# Mutating a minibinder against an archaeal Roadblock/LAMTOR2 protein

The starting design was a 68-residue minibinder directed at a Roadblock/LAMTOR2 domain-containing protein from a Euryarchaeota archaeon. All structures and outcomes here were computed, not measured in an assay.

Target: MADVPPVLSVRPQSLTRVSEILSGLRRLPGVDGAALARMDGVMVAQILNRTVDHRRVASVSAGLVQTSNMAAQEIGRREASHTIVATAEGDIVVRQVGEDFALAVILRPEANLGLVLLHIGRASEELRVVLGSAAP

Starting design: MVRIERLPEFRFPGEGFRLYPLNVEIKGELFLVFFLEPETDLTSEEFYEKKEDEIERIIRRIEEYFRQ

Predicted starting complex, target first:
């Protein structure tokens, strides 16, 4: 008998839809990649350029969400809506999806951050629906 | 209305960098911004003073989210 935890199981059709959503983000001007990870740091799906270590992306994304939630609690909030890491080579935007996943989008410096944030919001909602119905 | 709060930096000894967190609240949404920087002798206050232009710039970029 398989004893896979239901909340972390992702059906093959759901993975296809996840990949489609990540591809949409990747196609935005100035986006170098997008990835979905579990909050324990395990990669679920990714569309990243080949110079990016996909394992590091997942663990860093989960860590950033956790750090952001701790920082939000310092000012009396439960969670941040968005987490942005500003770097000289472009921003990295991370957002929690449901309770169990983190979405990361990697930007070049020329990216329109506001536009990307809008699309990340829409993508996060779609991902929440797809991942929330992982078990039939 | 934009509210900004600077938080204590996160240090990663041996990794060669720091994260400088900035809470930015715009129209009820909280954006947590980390500046990723090489390890430096600057105090947090000195760092944020040097970054005033970059902070203003990233806030303006975030504000585009609300204008769509």
């Amino acid at each position: 008998m398989a004893d896979v935890p239901p909340v972390l199981s992702v059906r093959p059709q759901s993975l296809t839809r996840v990949s489609e959503i990540l591809s949409g983000l990747r196609r935005l001007p100035g986006v170098d990649g997008a990835a979905l990870a579990r909050m324990d740091g395990v990669m679920v799906a990714q569309i990243l350029n080949r110079t990016v270590d996909h394992r590091r992306v997942a663990s860093v994304s989960a860590g950033l969400v956790q750090t952001s939630n701790m920082a939000a609690q310092e000012i009396g909030r439960r969670e941040a809506s968005h987490t942005i890491v500003a770097t000289a080579e472009g921003d990295i935007v991370v957002r929690q999806v449901g309770e169990d996943f983190a979405l990361a989008v990697i930007l070049r410096p020329e990216a329109n951050l506001g536009l990307v944030l809008l699309h990340i919001g829409r993508a996060s909602e779609e991902l929440r629906v797809v991942l929330g119905s992982a078990a039939p | 209305m934009v509210r900004i709060e600077r938080l204590p930096e996160f240090r990663f000894p041996g990794e060669g960098f720091r994260l400088y967190p900035l809470n930015v609240e715009i129209k009820g949404e909280l954006f947590l911004v980390f500046f990723l920087e090489p390890e430096t002798d600057l105090t947090s206050e000195e760092f944020y003073e040097k970054k005033e232009d970059e902070i203003e710039r990233i806030i303006r970029r975030i504000e585009e989210y609300f204008r769509q």

The binder's third strand, from L30 to L36, paired through backbone hydrogen bonds with the target strand spanning S81 to A86. On one side, binder L7, F10, L32 and F34 met the target helix carrying T67, S68 and I75. On the other, the binder's helix lay against target L113, G114, L117 and L118. Salt bridges joined binder E25 to target R77 and binder R61 to target D91.

Each variant was built on, and compared with, the best design so far, called the reference. Mutations always refer to the binder.

## L30F/R61I/I62W

L30 rested on target A80, R61 paired with target D91, and I62 touched target I84 and L117. With these mutations, the predicted verdict was severe impairment. No reliable complex emerged. Added bulk or the loss of a charged partner could have been responsible, but the effects were inseparable.

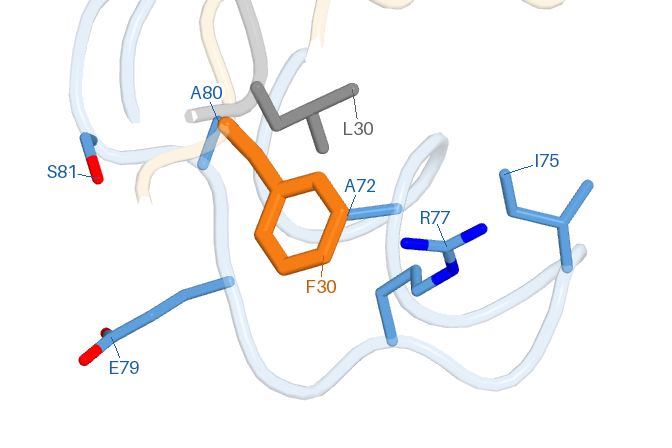
L30F near target A72, I75, R77 and A80, with the old side chain gray, the new one orange and target residues blue, as in all close-ups. Dashes in these pictures mark polar contacts in a single prediction; some don't hold up in repeat predictions, and the text doesn't count them.

## F12L/L32V/Y65R

F12, in a loop, had no stable contact; L32 touched target S68, and Y65 lay on target G114, L117 and L118. Versus the reference, this variant was predicted to bind better, and it became the new reference.

V32 touched target S68, A71 and A80, R65 kept the tyrosine's partners, and L12 made no stable contact. Binder N23 gained a hydrogen bond to the backbone of target A71. The compact valine may have let the surfaces settle together, although no mutation was tested alone.

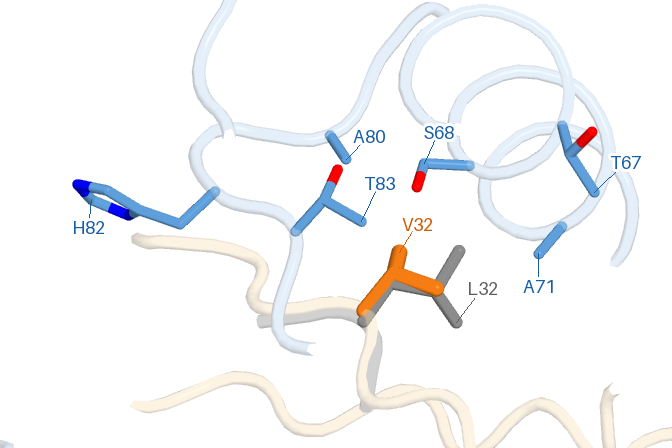
L32V near target S68, A71, A80 and H82.

## F10D/L19F/L36R

F10 covered target T67 and A71. On the sheet, L19 grazed target L64 and T67, and L36 grazed target V85 and A86. When these mutations were introduced, predicted binding declined.

F19 reached target V85 and R36 reached target T87, but D10 lost target A71. A carboxylate is costly to shield from water, which may have outweighed the gains.

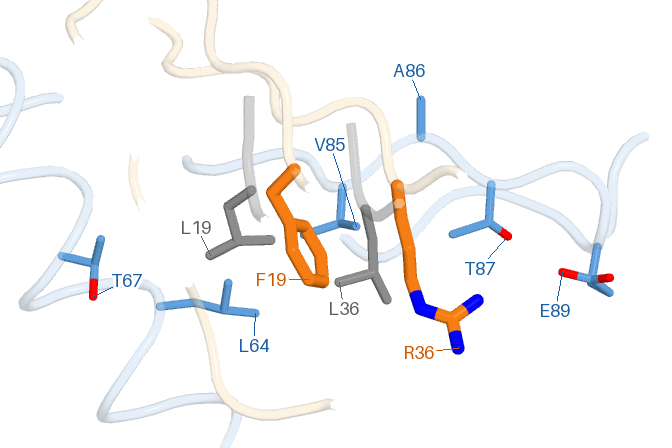
L36R and L19F near target L64, T67, V85 and T87.

## L7I/E25N/R61E

L7, on the first strand, touched target A71 and E74, while E25 and R61 formed their salt bridges. Upon mutation, the modelled complex formed less readily.

Both bridges disappeared, I7 lost contact, and binder I58 and I62 left their hydrophobic partners. Repulsion between E61 and target D91 plausibly displaced the helix, though all three mutations may have contributed.

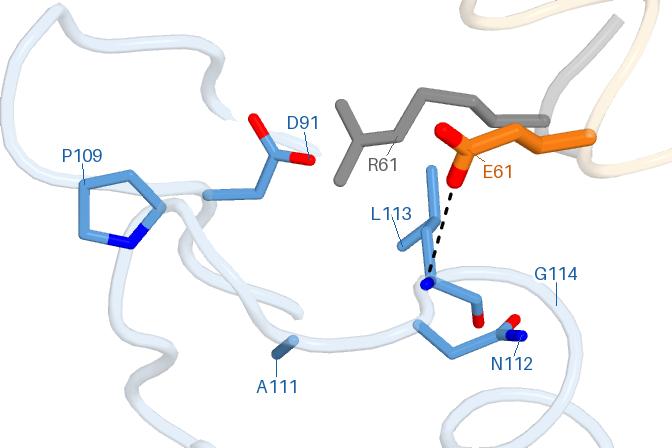
R61E near target D91, A111 and L113.

## L36P

L36, on the pairing strand, only brushed target V85 and A86. With proline there, the predicted verdict was essentially no change, and the reference stayed.

P36 sat against target V85 and T87. Proline cannot donate a backbone hydrogen bond, but L36 made no steady one to the target in this reference, so little was probably lost.

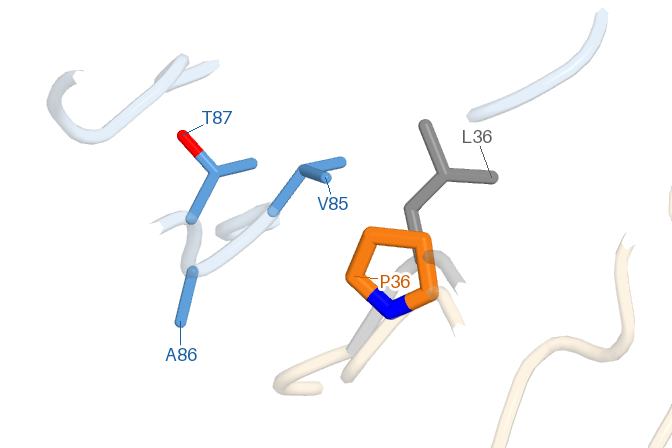
L36P beside target V85, A86 and T87.

## F10N

The loop residue F10 laid its ring on target T67 and A71. Versus the reference, F10N was predicted to bind worse.

N10 held no stable contact, and binder F34 lost target S68. A short polar amide apparently could not replace nonpolar cover over these methyl groups.

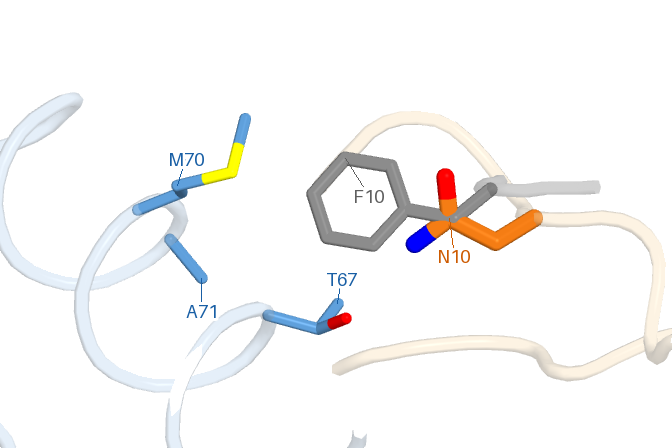
F10N facing target T67, M70 and A71.

## E29S

E29, just before the paired segment, lightly touched target S81 and H82. When serine was introduced, predicted binding declined.

S29 still skimmed target S81. So small a contact change did not explain the result.

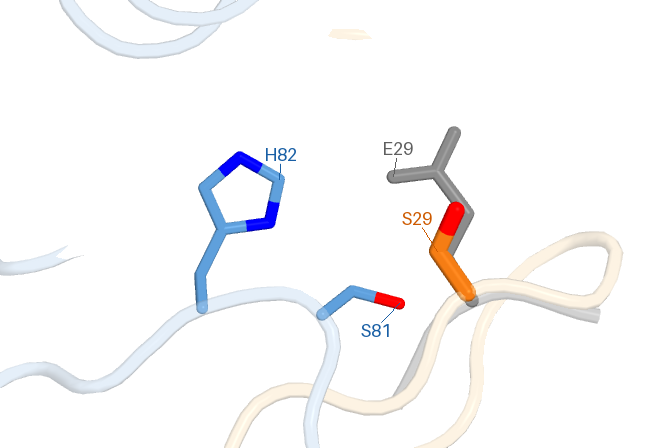
E29S beside target S81 and H82.

## F10N/F31L/R61L

F10 touched target T67 and A71, F31 lay on target H82 and L117, and R61 met target D91 and L113. Upon mutation, the modelled complex formed far less readily.

No dependable pose was found. F10N alone had been less damaging, suggesting a further cost from removing the F31 ring, the R61 charge or both.

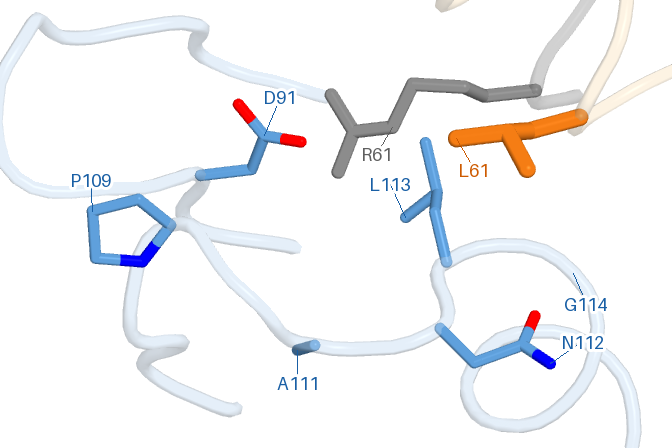
R61L near target D91, A111 and L113.

## L30N/V33W/R65H

L30 nestled among target A72, R77 and A80, V33 touched target I84, and R65 lay on target G114, L117 and L118. The predicted verdict for this combination was severe impairment.

The binder could not be placed with confidence. A polar group at 30, crowding at 33 and shorter reach at 65 were all possible causes.

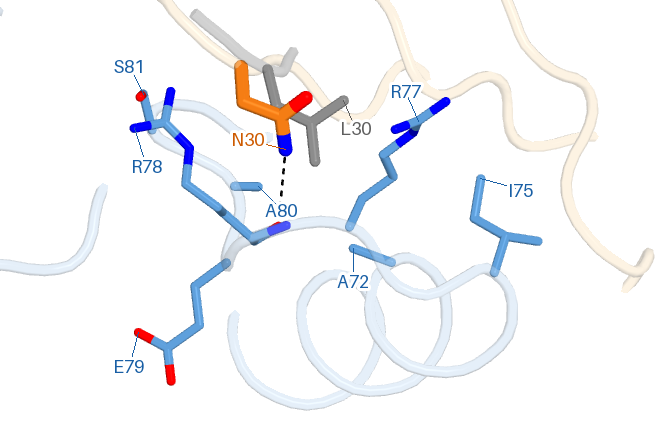
L30N near target A72, I75, R77 and A80.

## V32I/F34H/E56R

V32 touched target S68, A71 and A80, while F34 lay among target L64, T67, S68, T83 and V85. E56, on the helix, had no stable contact. Versus the reference, the variant was predicted to bind worse.

I32 lost target A71, and the new arginine found no partner. H34 hydrogen-bonded to target S68 but gave up target L64, T67 and T83, probably a poor exchange.

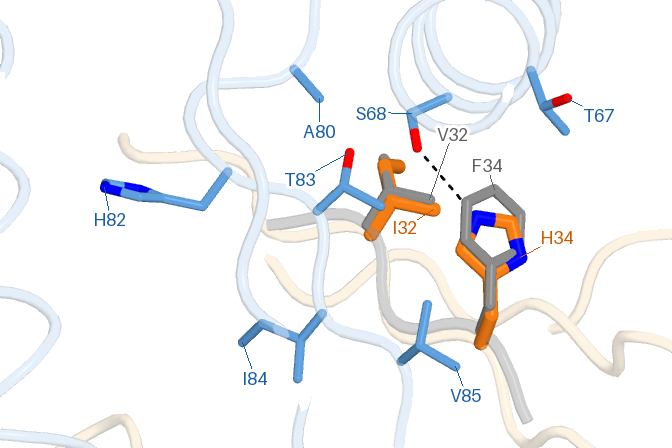
F34H and V32I near target T67, S68, A80 and V85.

## F34Q

F34 filled the space between the target's helix and strand, from L64 to V85. When glutamine alone was introduced, predicted binding declined.

Q34 preserved the strand pairing and hydrogen-bonded to target T67, S68 and the L64 backbone. As with histidine, polar bonds apparently failed to repay the loss of a buried hydrophobic ring.

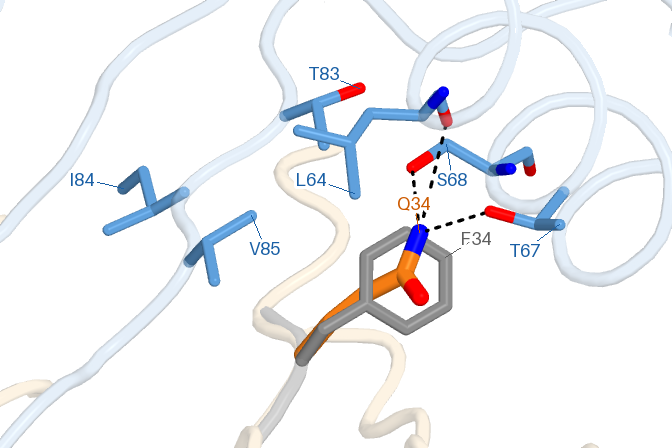
F34Q among target L64, T67, S68 and V85.

## N23L

N23, on the second strand, touched target I75 and hydrogen-bonded to the backbone of target A71. Upon N23L, the modelled complex formed more readily, and this variant became the reference.

L23 lay against both residues. A helical carbonyl usually has a hydrogen-bond partner already, so covering this nonpolar patch was probably worth more than the lost bond.

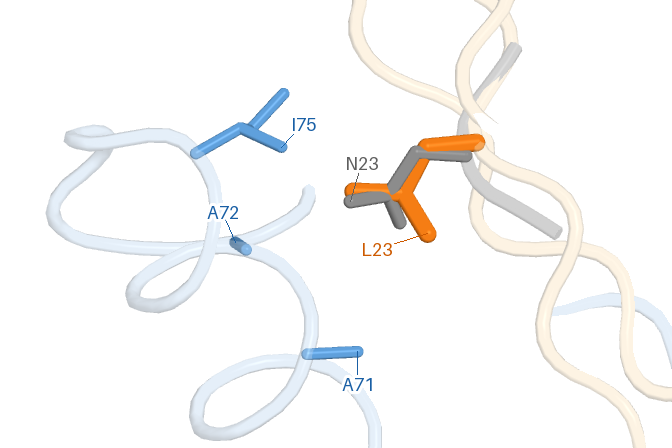
N23L against target A71, A72 and I75.

## F10W/L30H/V32G

F10 touched target T67 and A71, L30 met target A72, R77 and A80, and V32 met target S68 and A80. With these mutations, the predicted verdict was severe impairment.

W10 kept only target T67. H30 and G32 retained backbone bonds to the target but lost their packing, suggesting that strand pairing alone was insufficient.

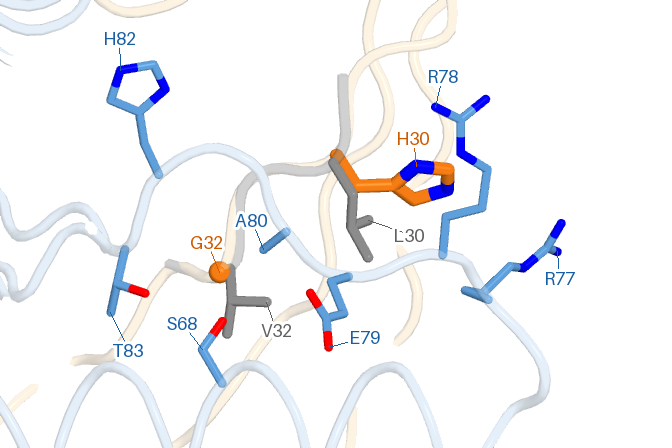
L30H and V32G near target S68, R77, A80 and H82.

## Q68R

Q68, the binder's last residue, had no stable contact in the reference. Q68R was predicted to bind about equally well and was not kept. The arginine also found no partner, consistent with an exposed terminus.

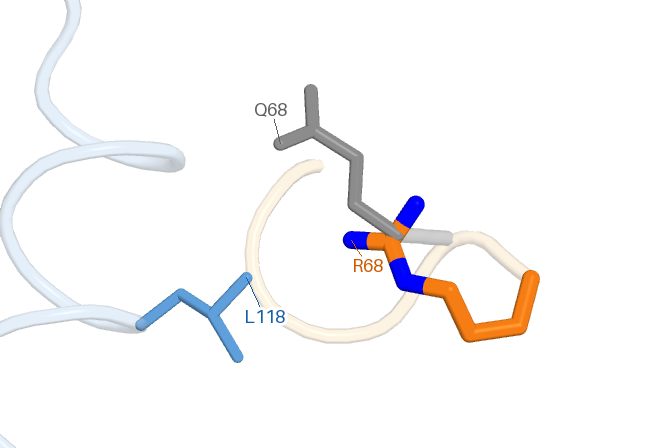
Q68R near target L118, with the old binder laid onto the new pose.

## F10M

F10 still rested on target T67 and A71. When methionine was introduced, predicted binding improved, giving a new reference.

M10 kept both partners and added target M70, while binder L12 now reached target G63 and L64. Unlike asparagine or aspartate, methionine is nonpolar, and it may have followed the helix surface better than the rigid rings of phenylalanine or tryptophan.

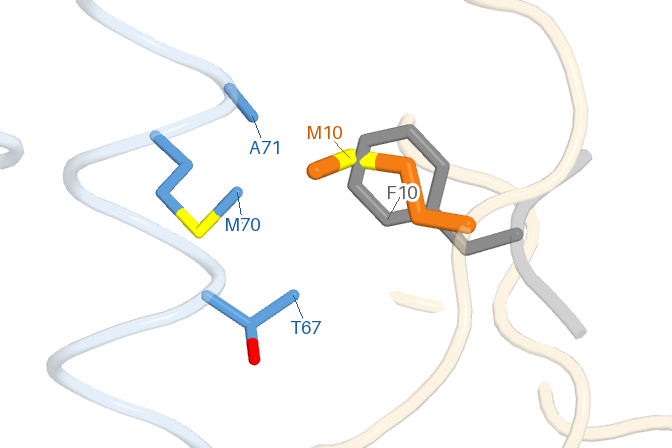
F10M against target T67, M70 and A71.

## E5T/L36P/E64G

E5, on the first strand, touched target I75, and L36 touched target V85. E64, on the helix, grazed target N112 and G114. Upon mutation, the modelled complex formed more readily, and all three changes were kept.

T5 retained target I75, P36 added target T87, and G64 still grazed target G114, where binder R61 and Q68 gained contact. Removing the side chain at 64 may have let the helix approach more closely. L36P had been neutral in an earlier background, but no variant here separated the contributions.

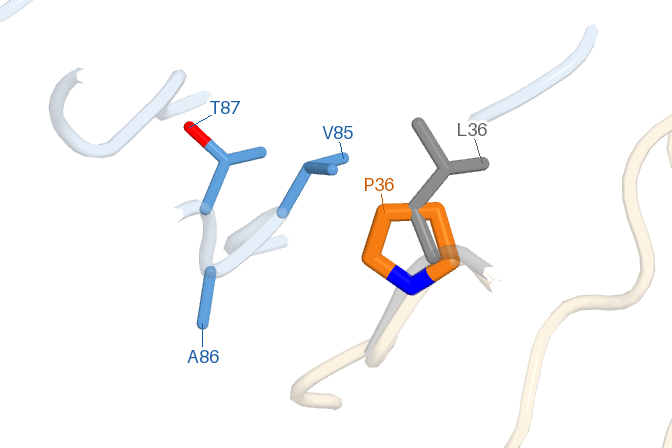
L36P beside target V85, A86 and T87.

## The resulting design

This variant was the best overall, with a confidently modelled interface and far better predicted binding than the start. It carried E5T/F10M/F12L/N23L/L32V/L36P/E64G/Y65R.

Final design: MVRITRLPEMRLPGEGFRLYPLLVEIKGELFVVFFPEPETDLTSEEFYEKKEDEIERIIRRIEGRFRQ

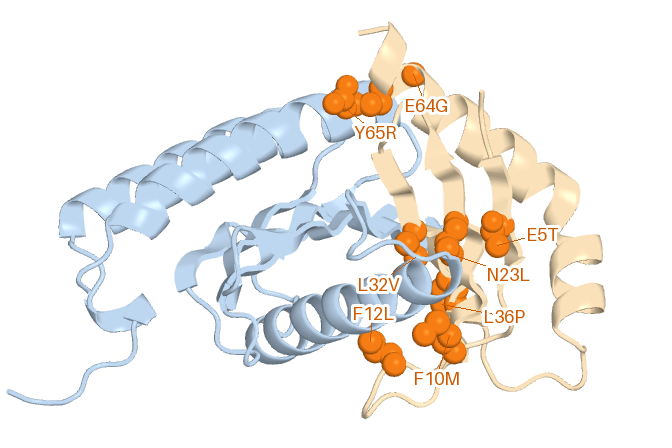
The final complex, with the target pale blue, the binder pale orange and side chains that differ from the start as orange spheres.

## What the target wants

The predictions favor a binder strand paired with target S81 to A86 and lined with hydrophobic side chains. The clearest evidence concerns F34, between the target's strand and helix, and flexible M10 and aliphatic L23, over target T67, A71 and I75. Combined mutations more tentatively support L30, F31 and compact valines at 32 and 33.

They also favor keeping E25 opposite target R77, R61 opposite target D91, and I58, I62 and R65 against the target's L113 to L118 helix. E29 is worth retaining for unclear reasons, whereas positions 36 and 68 tolerated proline and arginine, respectively. The changes to avoid are polar side chains at 10 and 34, even when they add hydrogen bonds, and probably polar residues at 30, glycine at 32 and loss of the positive charge at 61.